# Tuning a nanobody against the small nuclear ribonucleoprotein RUXX

Target, RUXX from Nitrososphaerota: MSQTTAAKRPLTTLQKNVKKTVIVRLKNEVEYKGKMKNVDSYMNLIMTEAEELVNGKIVGKFARAILRGNNVLFIKLEDEI

Starting nanobody (VHH): QVQLVESGGGVVQPGRSLRLSCAASGFTFSLNAMGWYRQAPGKQRELVASISFSGSKTNYADSVKGRFTISRDNSKNTMYLQMNSLKPEDTAVYYCATALFLGFVRTTYWGQGTQVTVSS

Co-folded model of the target and the binder:
Amino acid sequence: MSQTTAAKRPLTTLQKNVKKTVIVRLKNEVEYKGKMKNVDSYMNLIMTEAEELVNGKIVGKFARAILRGNNVLFIKLEDEI
Amino acid sequence: QVQLVESGGGVVQPGRSLRLSCAASGFTFSLNAMGWYRQAPGKQRELVASISFSGSKTNYADSVKGRFTISRDNSKNTMYLQMNSLKPEDTAVYYCATALFLGFVRTTYWGQGTQVTVSS
């Protein structure tokens, strides 16, 4: 049986990892994978070398993507466990 | 529902090898980093190895570097831990784990664990 633990992650954790690859999931379930160039307290962010994913499949690639925080469900780091 | 199921544990003599597997379901495996943890009796659970979602970045506890290799097969939703040159100090329950996120909340999911015992 699975066990769980939960913790809140502060914004400063994300800001320390600017220029690293992140996964951004939007509220409409689309995901973006790419380098996080900037992130603010409203979860607005700019990504570079971004891949757009729907159901785990790449459906688009962009040199630059601007994501508005009100559409963002979460941001996670590539190696965050 | 997230499920993580470990297998491959057992009782072996020092110097032998074991390969652990973790079968995962209920989340997008290829977009989530994975880790192996272990817990010996009376001790805190400790990270043994972790692997990024693409497999391009790995980390190891100092005590296992050079002996253990973490890997993953995203087509099979499975993570592995190759454990070579096993020592009695490696005796523990081994757990696979992943973290999922909702907003600013990180929830870590753990499997039930598989026992590894190294003794002569």
């Amino acid at each position: 049986m699975s066990q769980t633990t939960a913790a809140k992650r502060p914004l400063t954790t994300l800001q320390k990892n600017v220029k690293k690859t992140v996964i951004v999931r939007l509220k409409n379930e689309v995901e973006y994978k790419g380098k996080m160039k900037n992130v603010d307290s409203y979860m607005n962010l700019i990504m570079t070398e971004a891949e757009e994913l729907v159901n785990g499949k790449i459906v688009g690639k962009f040199a630059r993507a601007i994501l508005r925080g009100n559409n963002v469900l979460f941001i996670k780091l590539e190696d965050e466990i | 529902q997230v499920q993580l199921v470990e297998s491959g544990g057992g009782v072996v003599q020092p110097g032998r090898s074991l390969r652990l597997s973790c079968a995962a379901s209920g989340f997008t495996f290829s977009l989530n980093a994975m880790g192996w943890y272990r817990q010996a009796p009376g001790k805190q659970r400790e990270l043994v190895a972790s692997i990024s979602f693409s497999g391009s970045k790995t980390n190891y506890a100092d005590s296992v570097k050079g002996r253990f290799t973490i890997s993953r097969d995203n087509s099979k939703n499975t993570m592995y831990l190759q454990m070579n040159s096993l020592k009695p100090e490696d005796t523990a329950v081994y757990y696979c784990a992943t973290a999922l996120f909702l907003g600013f909340v990180r929830t870590t999911y753990w499997g039930q664990g598989t026992q590894v015992t190294v003794s002569s």

The site combined the target's N-terminal stretch (M1 to R9), strand residues including I23, K33 and L73 to K76, and an acidic tail of E78, D79 and E80 ending in I81. The binder's CDR1 and CDR2 met the strands and tail, while CDR3 reached both ends of the target chain. Numbering is sequential along each chain and follows no antibody scheme.

All structures and outcomes here were predicted computationally, and none was tested experimentally. Each mutant was compared with the parent sequence, meaning the best design up to that point.

## 1. Position 104

The first mutation was F to D at position 104 in CDR3, where phenylalanine touched target M43 and shared a backbone hydrogen bond with R9. The mutant was expected to bind about as well as the parent sequence, which was retained. The pose shifted, leaving aspartate only grazing target A6 and L73, so the ring was probably dispensable.

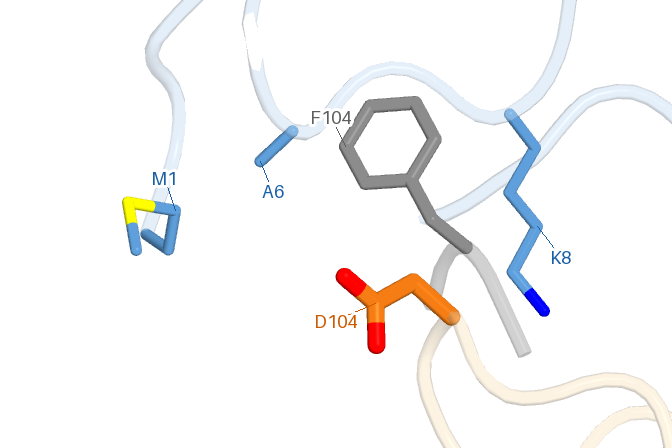
F to D at position 104 near target M1, A6 and K8, with the old binder overlaid on the new pose (old side chain gray, new orange, target blue). Here and below, any dashes link polar atoms that lie close in one sampled model; the text goes by what most predictions agree on, which may be fewer bonds.

## 2. Positions 54 and 101

S to G at position 54 came with F to V at position 101. The CDR2 serine had hydrogen-bonded to target E78, and the CDR3 ring had rested against R9, F74, K76 and E80. A much weaker binder was expected, with no reliable pose. Valine may have been too small to span that surface, though the lost hydroxyl could also have mattered.

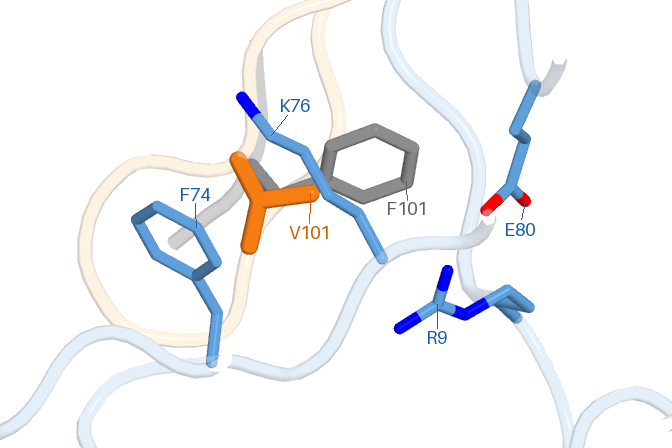
F to V at position 101, overlaid on the earlier pose, with target R9, F74, K76 and E80.

## 3. Positions 50 and 106

This mutant combined S to G at position 50 in CDR2 with R to Y at position 106 in CDR3. Both old residues touched target I81, and arginine also hydrogen-bonded to the backbones of A7 and I81. It was expected to be a far weaker binder and could not be placed with confidence. A cavity at 50 or an ill-fitting ring at 106 might explain this.

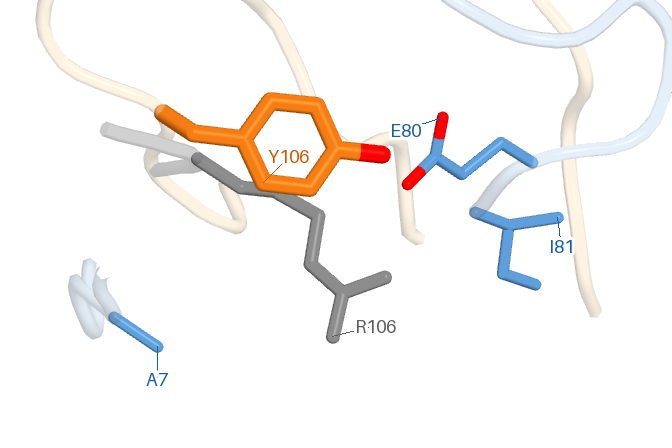
R to Y at position 106, overlaid on the earlier pose, with target A7, E80 and I81.

## 4. Positions 57 and 106

K to N at position 57 accompanied R to L at position 106. The CDR2 lysine had formed a salt bridge with target D79, while arginine reached A7 and I81. Expected binding was essentially unchanged, and the parent sequence stayed. Asparagine brushed target E78 and leucine lay against E80, suggesting that neither positive charge was essential.

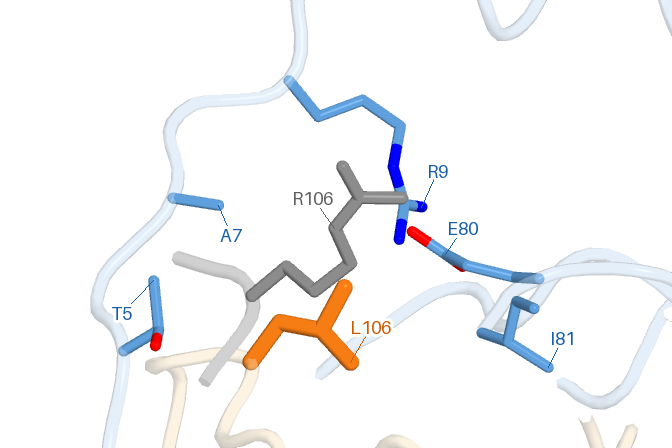
R to L at position 106 among target T5, A7, R9, E80 and I81.

## 5. Positions 31 and 103

Next came L to V at position 31 in CDR1 and G to D at position 103 in CDR3. The old residues had hydrogen-bonded through their backbones to target K76 and L73, respectively. The expectation was a much weaker binder, its placement uncertain. A charge beside hydrophobic target L73 could have been costly, as could a beta-branched residue in CDR1.

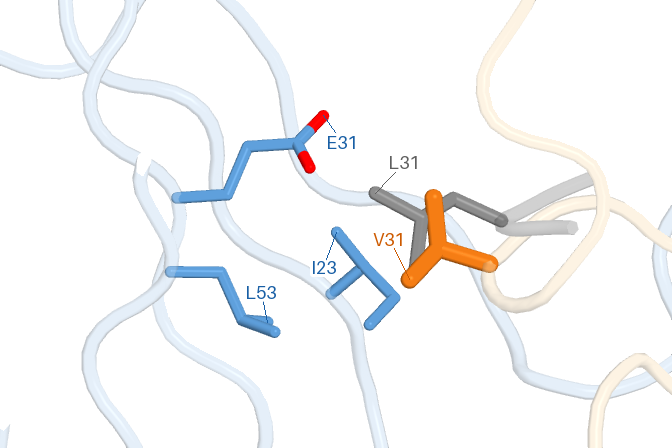
L to V at position 31 beside target I23, E31 and L53.

## 6. Position 103

G to L at position 103 changed only the glycine bonded to the backbone of target L73. This was expected to be a comparable binder and was not kept. Leucine skimmed L73 without the hydrogen bond. Glycine was apparently not required, so its loss alone probably did not explain mutant 5.

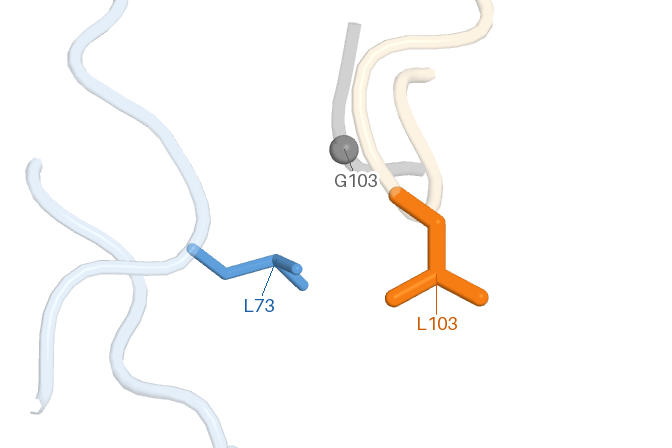
G to L at position 103 near target L73, with the old binder overlaid on the new pose.

## 7. Position 57

K to Y at position 57 replaced the salt-bridge partner of target D79. A weaker binder was expected, and no dependable pose emerged. Since asparagine had been tolerated in mutant 4, the ring's bulk seemed a likelier cause than the missing charge alone.

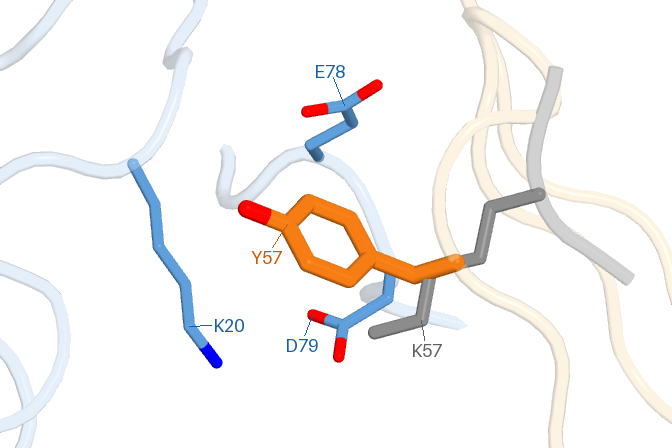
K to Y at position 57 near target K20, E78 and D79.

## 8. Positions 33 and 107

A to T at position 33 was paired with T to Y at position 107. The CDR1 alanine had sat against target D79, and the CDR3 threonine against T4. The pair was expected to weaken binding. Either larger side chain might have crowded its neighbors, but the pose was too uncertain to tell.

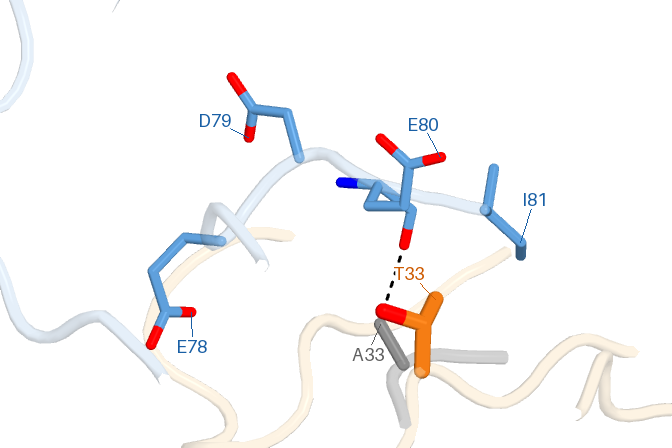
A to T at position 33 beside target E78 through I81.

## 9. Positions 52 and 53

In CDR2, S to D at position 52 joined F to W at position 53. Serine had touched target E78 and D79, while phenylalanine contacted I23, K33 and E78 and paired with the E78 backbone. This was expected to be a far weaker binder, with no trustworthy pose. Repulsion between aspartate and the acidic tail was plausible, although tryptophan's size could have contributed.

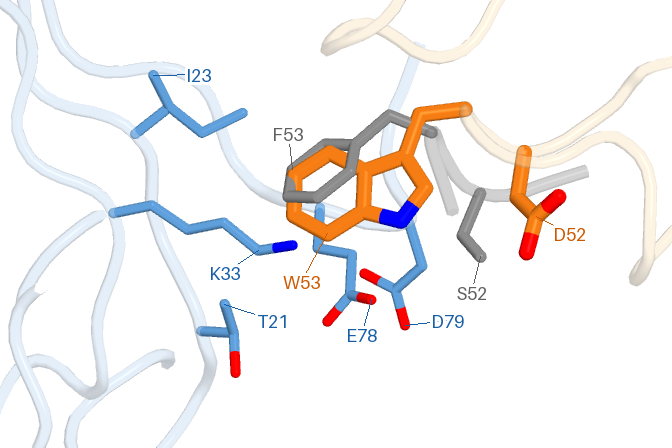
S to D at position 52 and F to W at position 53, with target T21, I23, K33, E78 and D79.

## 10. Positions 50 and 53

The mutations were S to I at position 50, which touched target I81, and F to L at position 53, which touched I23, K33 and E78. Neither stronger nor weaker binding was expected, so the parent sequence stood. Isoleucine still met I81, and leucine kept I23 and the E78 backbone bond, although binder S54 and S56 lost their bonds to E78. A smaller hydrophobe at 53 seemed adequate in this pairing.

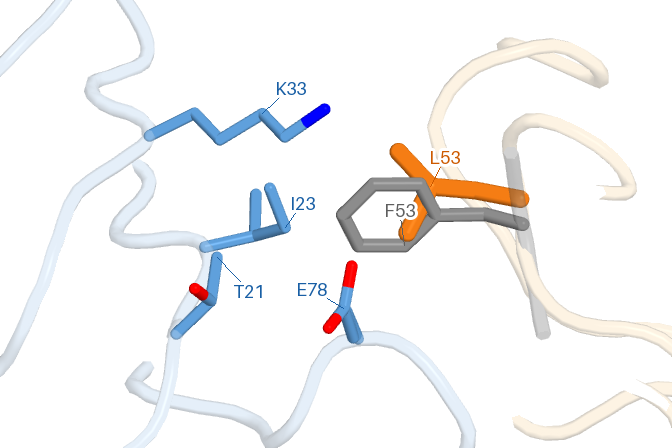
F to L at position 53 near target T21, I23, K33 and E78.

## 11. Position 52

S to G at position 52 removed the side chain lying against target E78 and D79. The mutant was expected to be a stronger binder and became the parent sequence. Glycine itself made little contact, but the pose shifted: binder F53 reached target V22, and both F53 and S54 gained backbone hydrogen bonds to E78. Some contacts disappeared, including that of binder A99 with target I81. Extra room or flexibility probably let CDR2 settle against the tail.

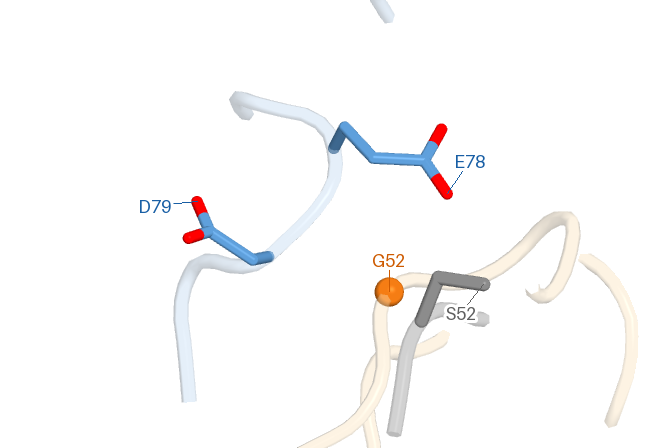
S to G at position 52 beside target E78 and D79.

## 12. Positions 52 and 106

G to Y at position 52 came with R to W at position 106. Glycine had lightly touched target E78 and D79, and arginine now hydrogen-bonded to the backbones of T4 and I81. Binding was expected to be much weaker than for the new parent sequence. The pose was unresolved, and either large ring might have obstructed the fit.

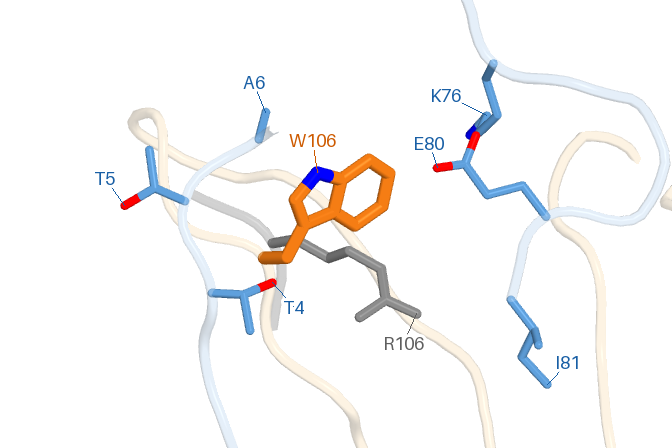
R to W at position 106, overlaid on the earlier pose, with target T4 to A6, K76, E80 and I81.

## 13. Position 99

A to Y at position 99 replaced a CDR3 alanine that scarcely reached target I81. The result was expected to be a weaker binder. Tyrosine did contact I81, but binder A33 lost its contact with target D79, K57 its salt bridge, and F53 its backbone pairing with E78. The ring may have displaced the tail from CDR1 and CDR2.

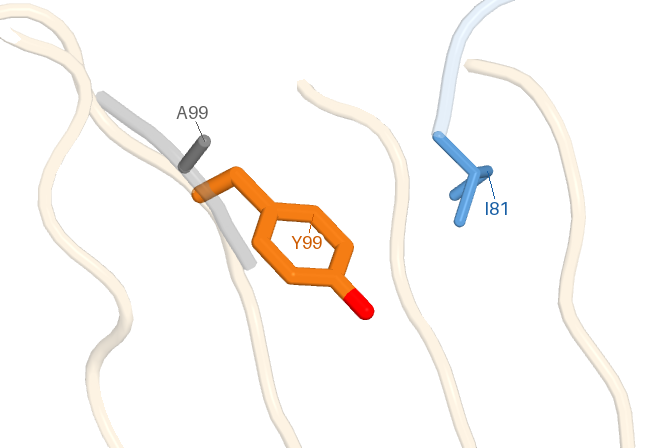
A to Y at position 99 beside target I81.

## 14. Positions 52 and 54

Here G to Y at position 52 was combined with S to N at position 54. Glycine had grazed target E78 and D79, while serine hydrogen-bonded to E78. A far weaker binder was expected, with no convincing placement. Both mutants carrying Y52 fared badly, suggesting limited room there, though neither isolated that mutation.

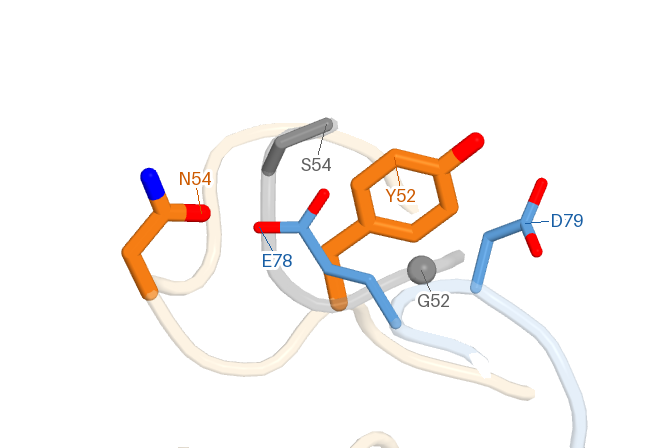
G to Y at position 52 and S to N at position 54, near target E78 and D79.

## 15. Position 104

F to L at position 104 altered a residue whose backbone now paired with target A6. Stronger binding was expected, and the mutation was carried forward alongside G52. Leucine kept that bond and nestled against target L73, while binder S56 regained its bond to E78. The smaller hydrophobe probably fitted L73 better than the ring, offering packing that aspartate had not supplied.

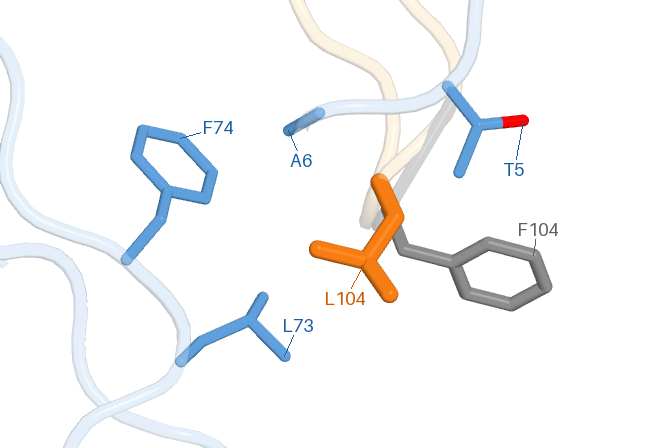
F to L at position 104 with target T5, A6, L73 and F74.

## 16. Positions 99 and 105

Within CDR3, A to L at position 99 accompanied V to Y at position 105. Alanine had only brushed target I81, and valine lay against Q3. This mutant was expected to be a much stronger binder, and both mutations entered the parent sequence.

Leucine contacted target E80 and I81, and tyrosine met T4. Binder Y37 also gained contact with I81, and F101 with A7 and R9, though a few other contacts were lost. Leucine plausibly filled space beside the tail without the disruption seen with Y99, but the two mutations' shares were not separated.

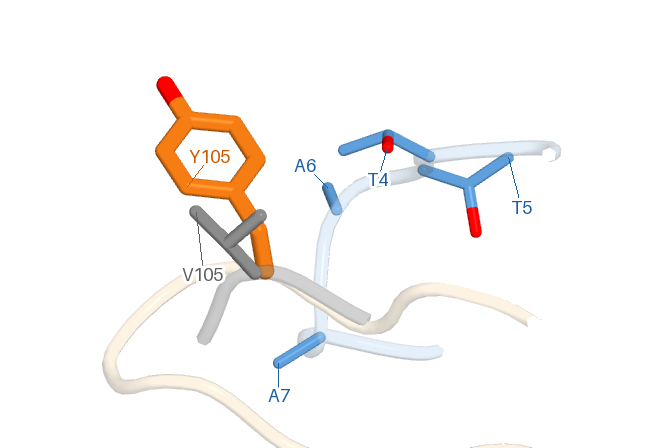
V to Y at position 105 near target T4 through A7, with the old binder overlaid on the new pose.

## 17. Position 99

L to S at position 99 exchanged the side chain resting on target E80 and I81. A much weaker binder was expected. Serine hardly reached I81, and the contacts just gained by binder Y37 and F101 vanished even though Y105 remained. This suggested that leucine's hydrophobic bulk supported the surrounding interface.

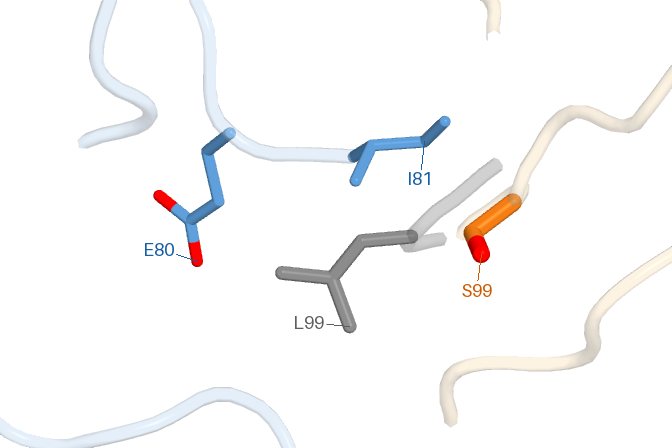
L to S at position 99 beside target E80 and I81.

## 18. Positions 32 and 53

N to W at position 32 was paired with F to K at position 53. The CDR1 asparagine had hydrogen-bonded to target K76, and phenylalanine covered T21, V22, I23, K33 and E78. Expected binding was far weaker, with no credible pose. Lysine may have suited a partly hydrophobic patch beside target K33 poorly, or tryptophan may have crowded K76.

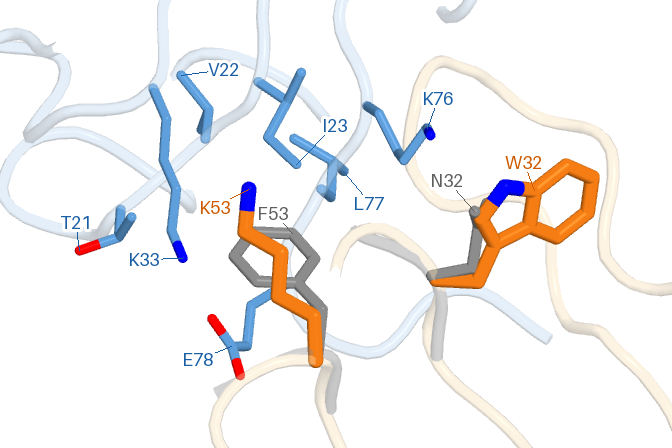
N to W at position 32 and F to K at position 53, overlaid on the earlier pose, with target T21 to I23, K33 and K76 to E78.

## The best design and what the target wants

Mutant 16 was best overall and was expected to be a far stronger binder than the start. It carried S to G at position 52, A to L at position 99, F to L at position 104 and V to Y at position 105, and its interface was predicted with confidence.

Final sequence: QVQLVESGGGVVQPGRSLRLSCAASGFTFSLNAMGWYRQAPGKQRELVASIGFSGSKTNYADSVKGRFTISRDNSKNTMYLQMNSLKPEDTAVYYCATLLFLGLYRTTYWGQGTQVTVSS

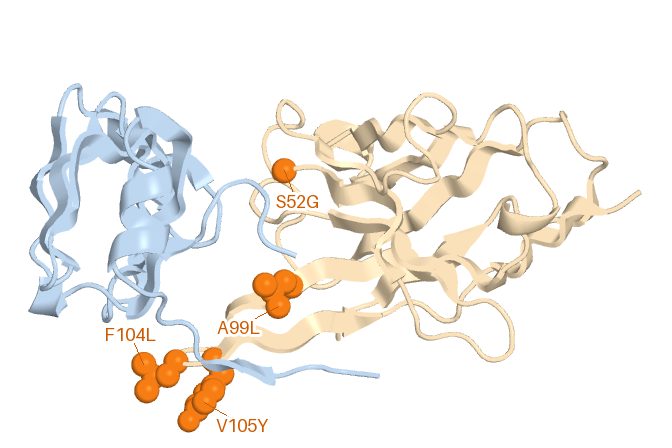
The final complex, with the target pale blue, the binder pale orange and side chains that differ from the start as orange spheres.

The predictions favored medium-sized hydrophobes in CDR3: leucine at 99 against target E80 and I81, and leucine at 104 against L73. Binder F101 bridged target A7, R9, F74 and K76, while the backbones of L104, R106 and T108 paired with the target's N-terminal strand and Y105 rested on T4.

In CDR2 they favored glycine at 52, a hydrophobe at 53 over target I23, and hydrogen bonds from 53 and 54 to E78. Binder N32 bonded to target K76. Binder K57 and R106 formed salt bridges with target D79 and E80, although both charges had been replaceable in the starting design.

The predictions disfavored serine or tyrosine at 99 and tyrosine at 57. Paired mutations also argued, less conclusively, against bulky or acidic residues at 52, lysine at 53, valine at 101 and aromatic rings at 106.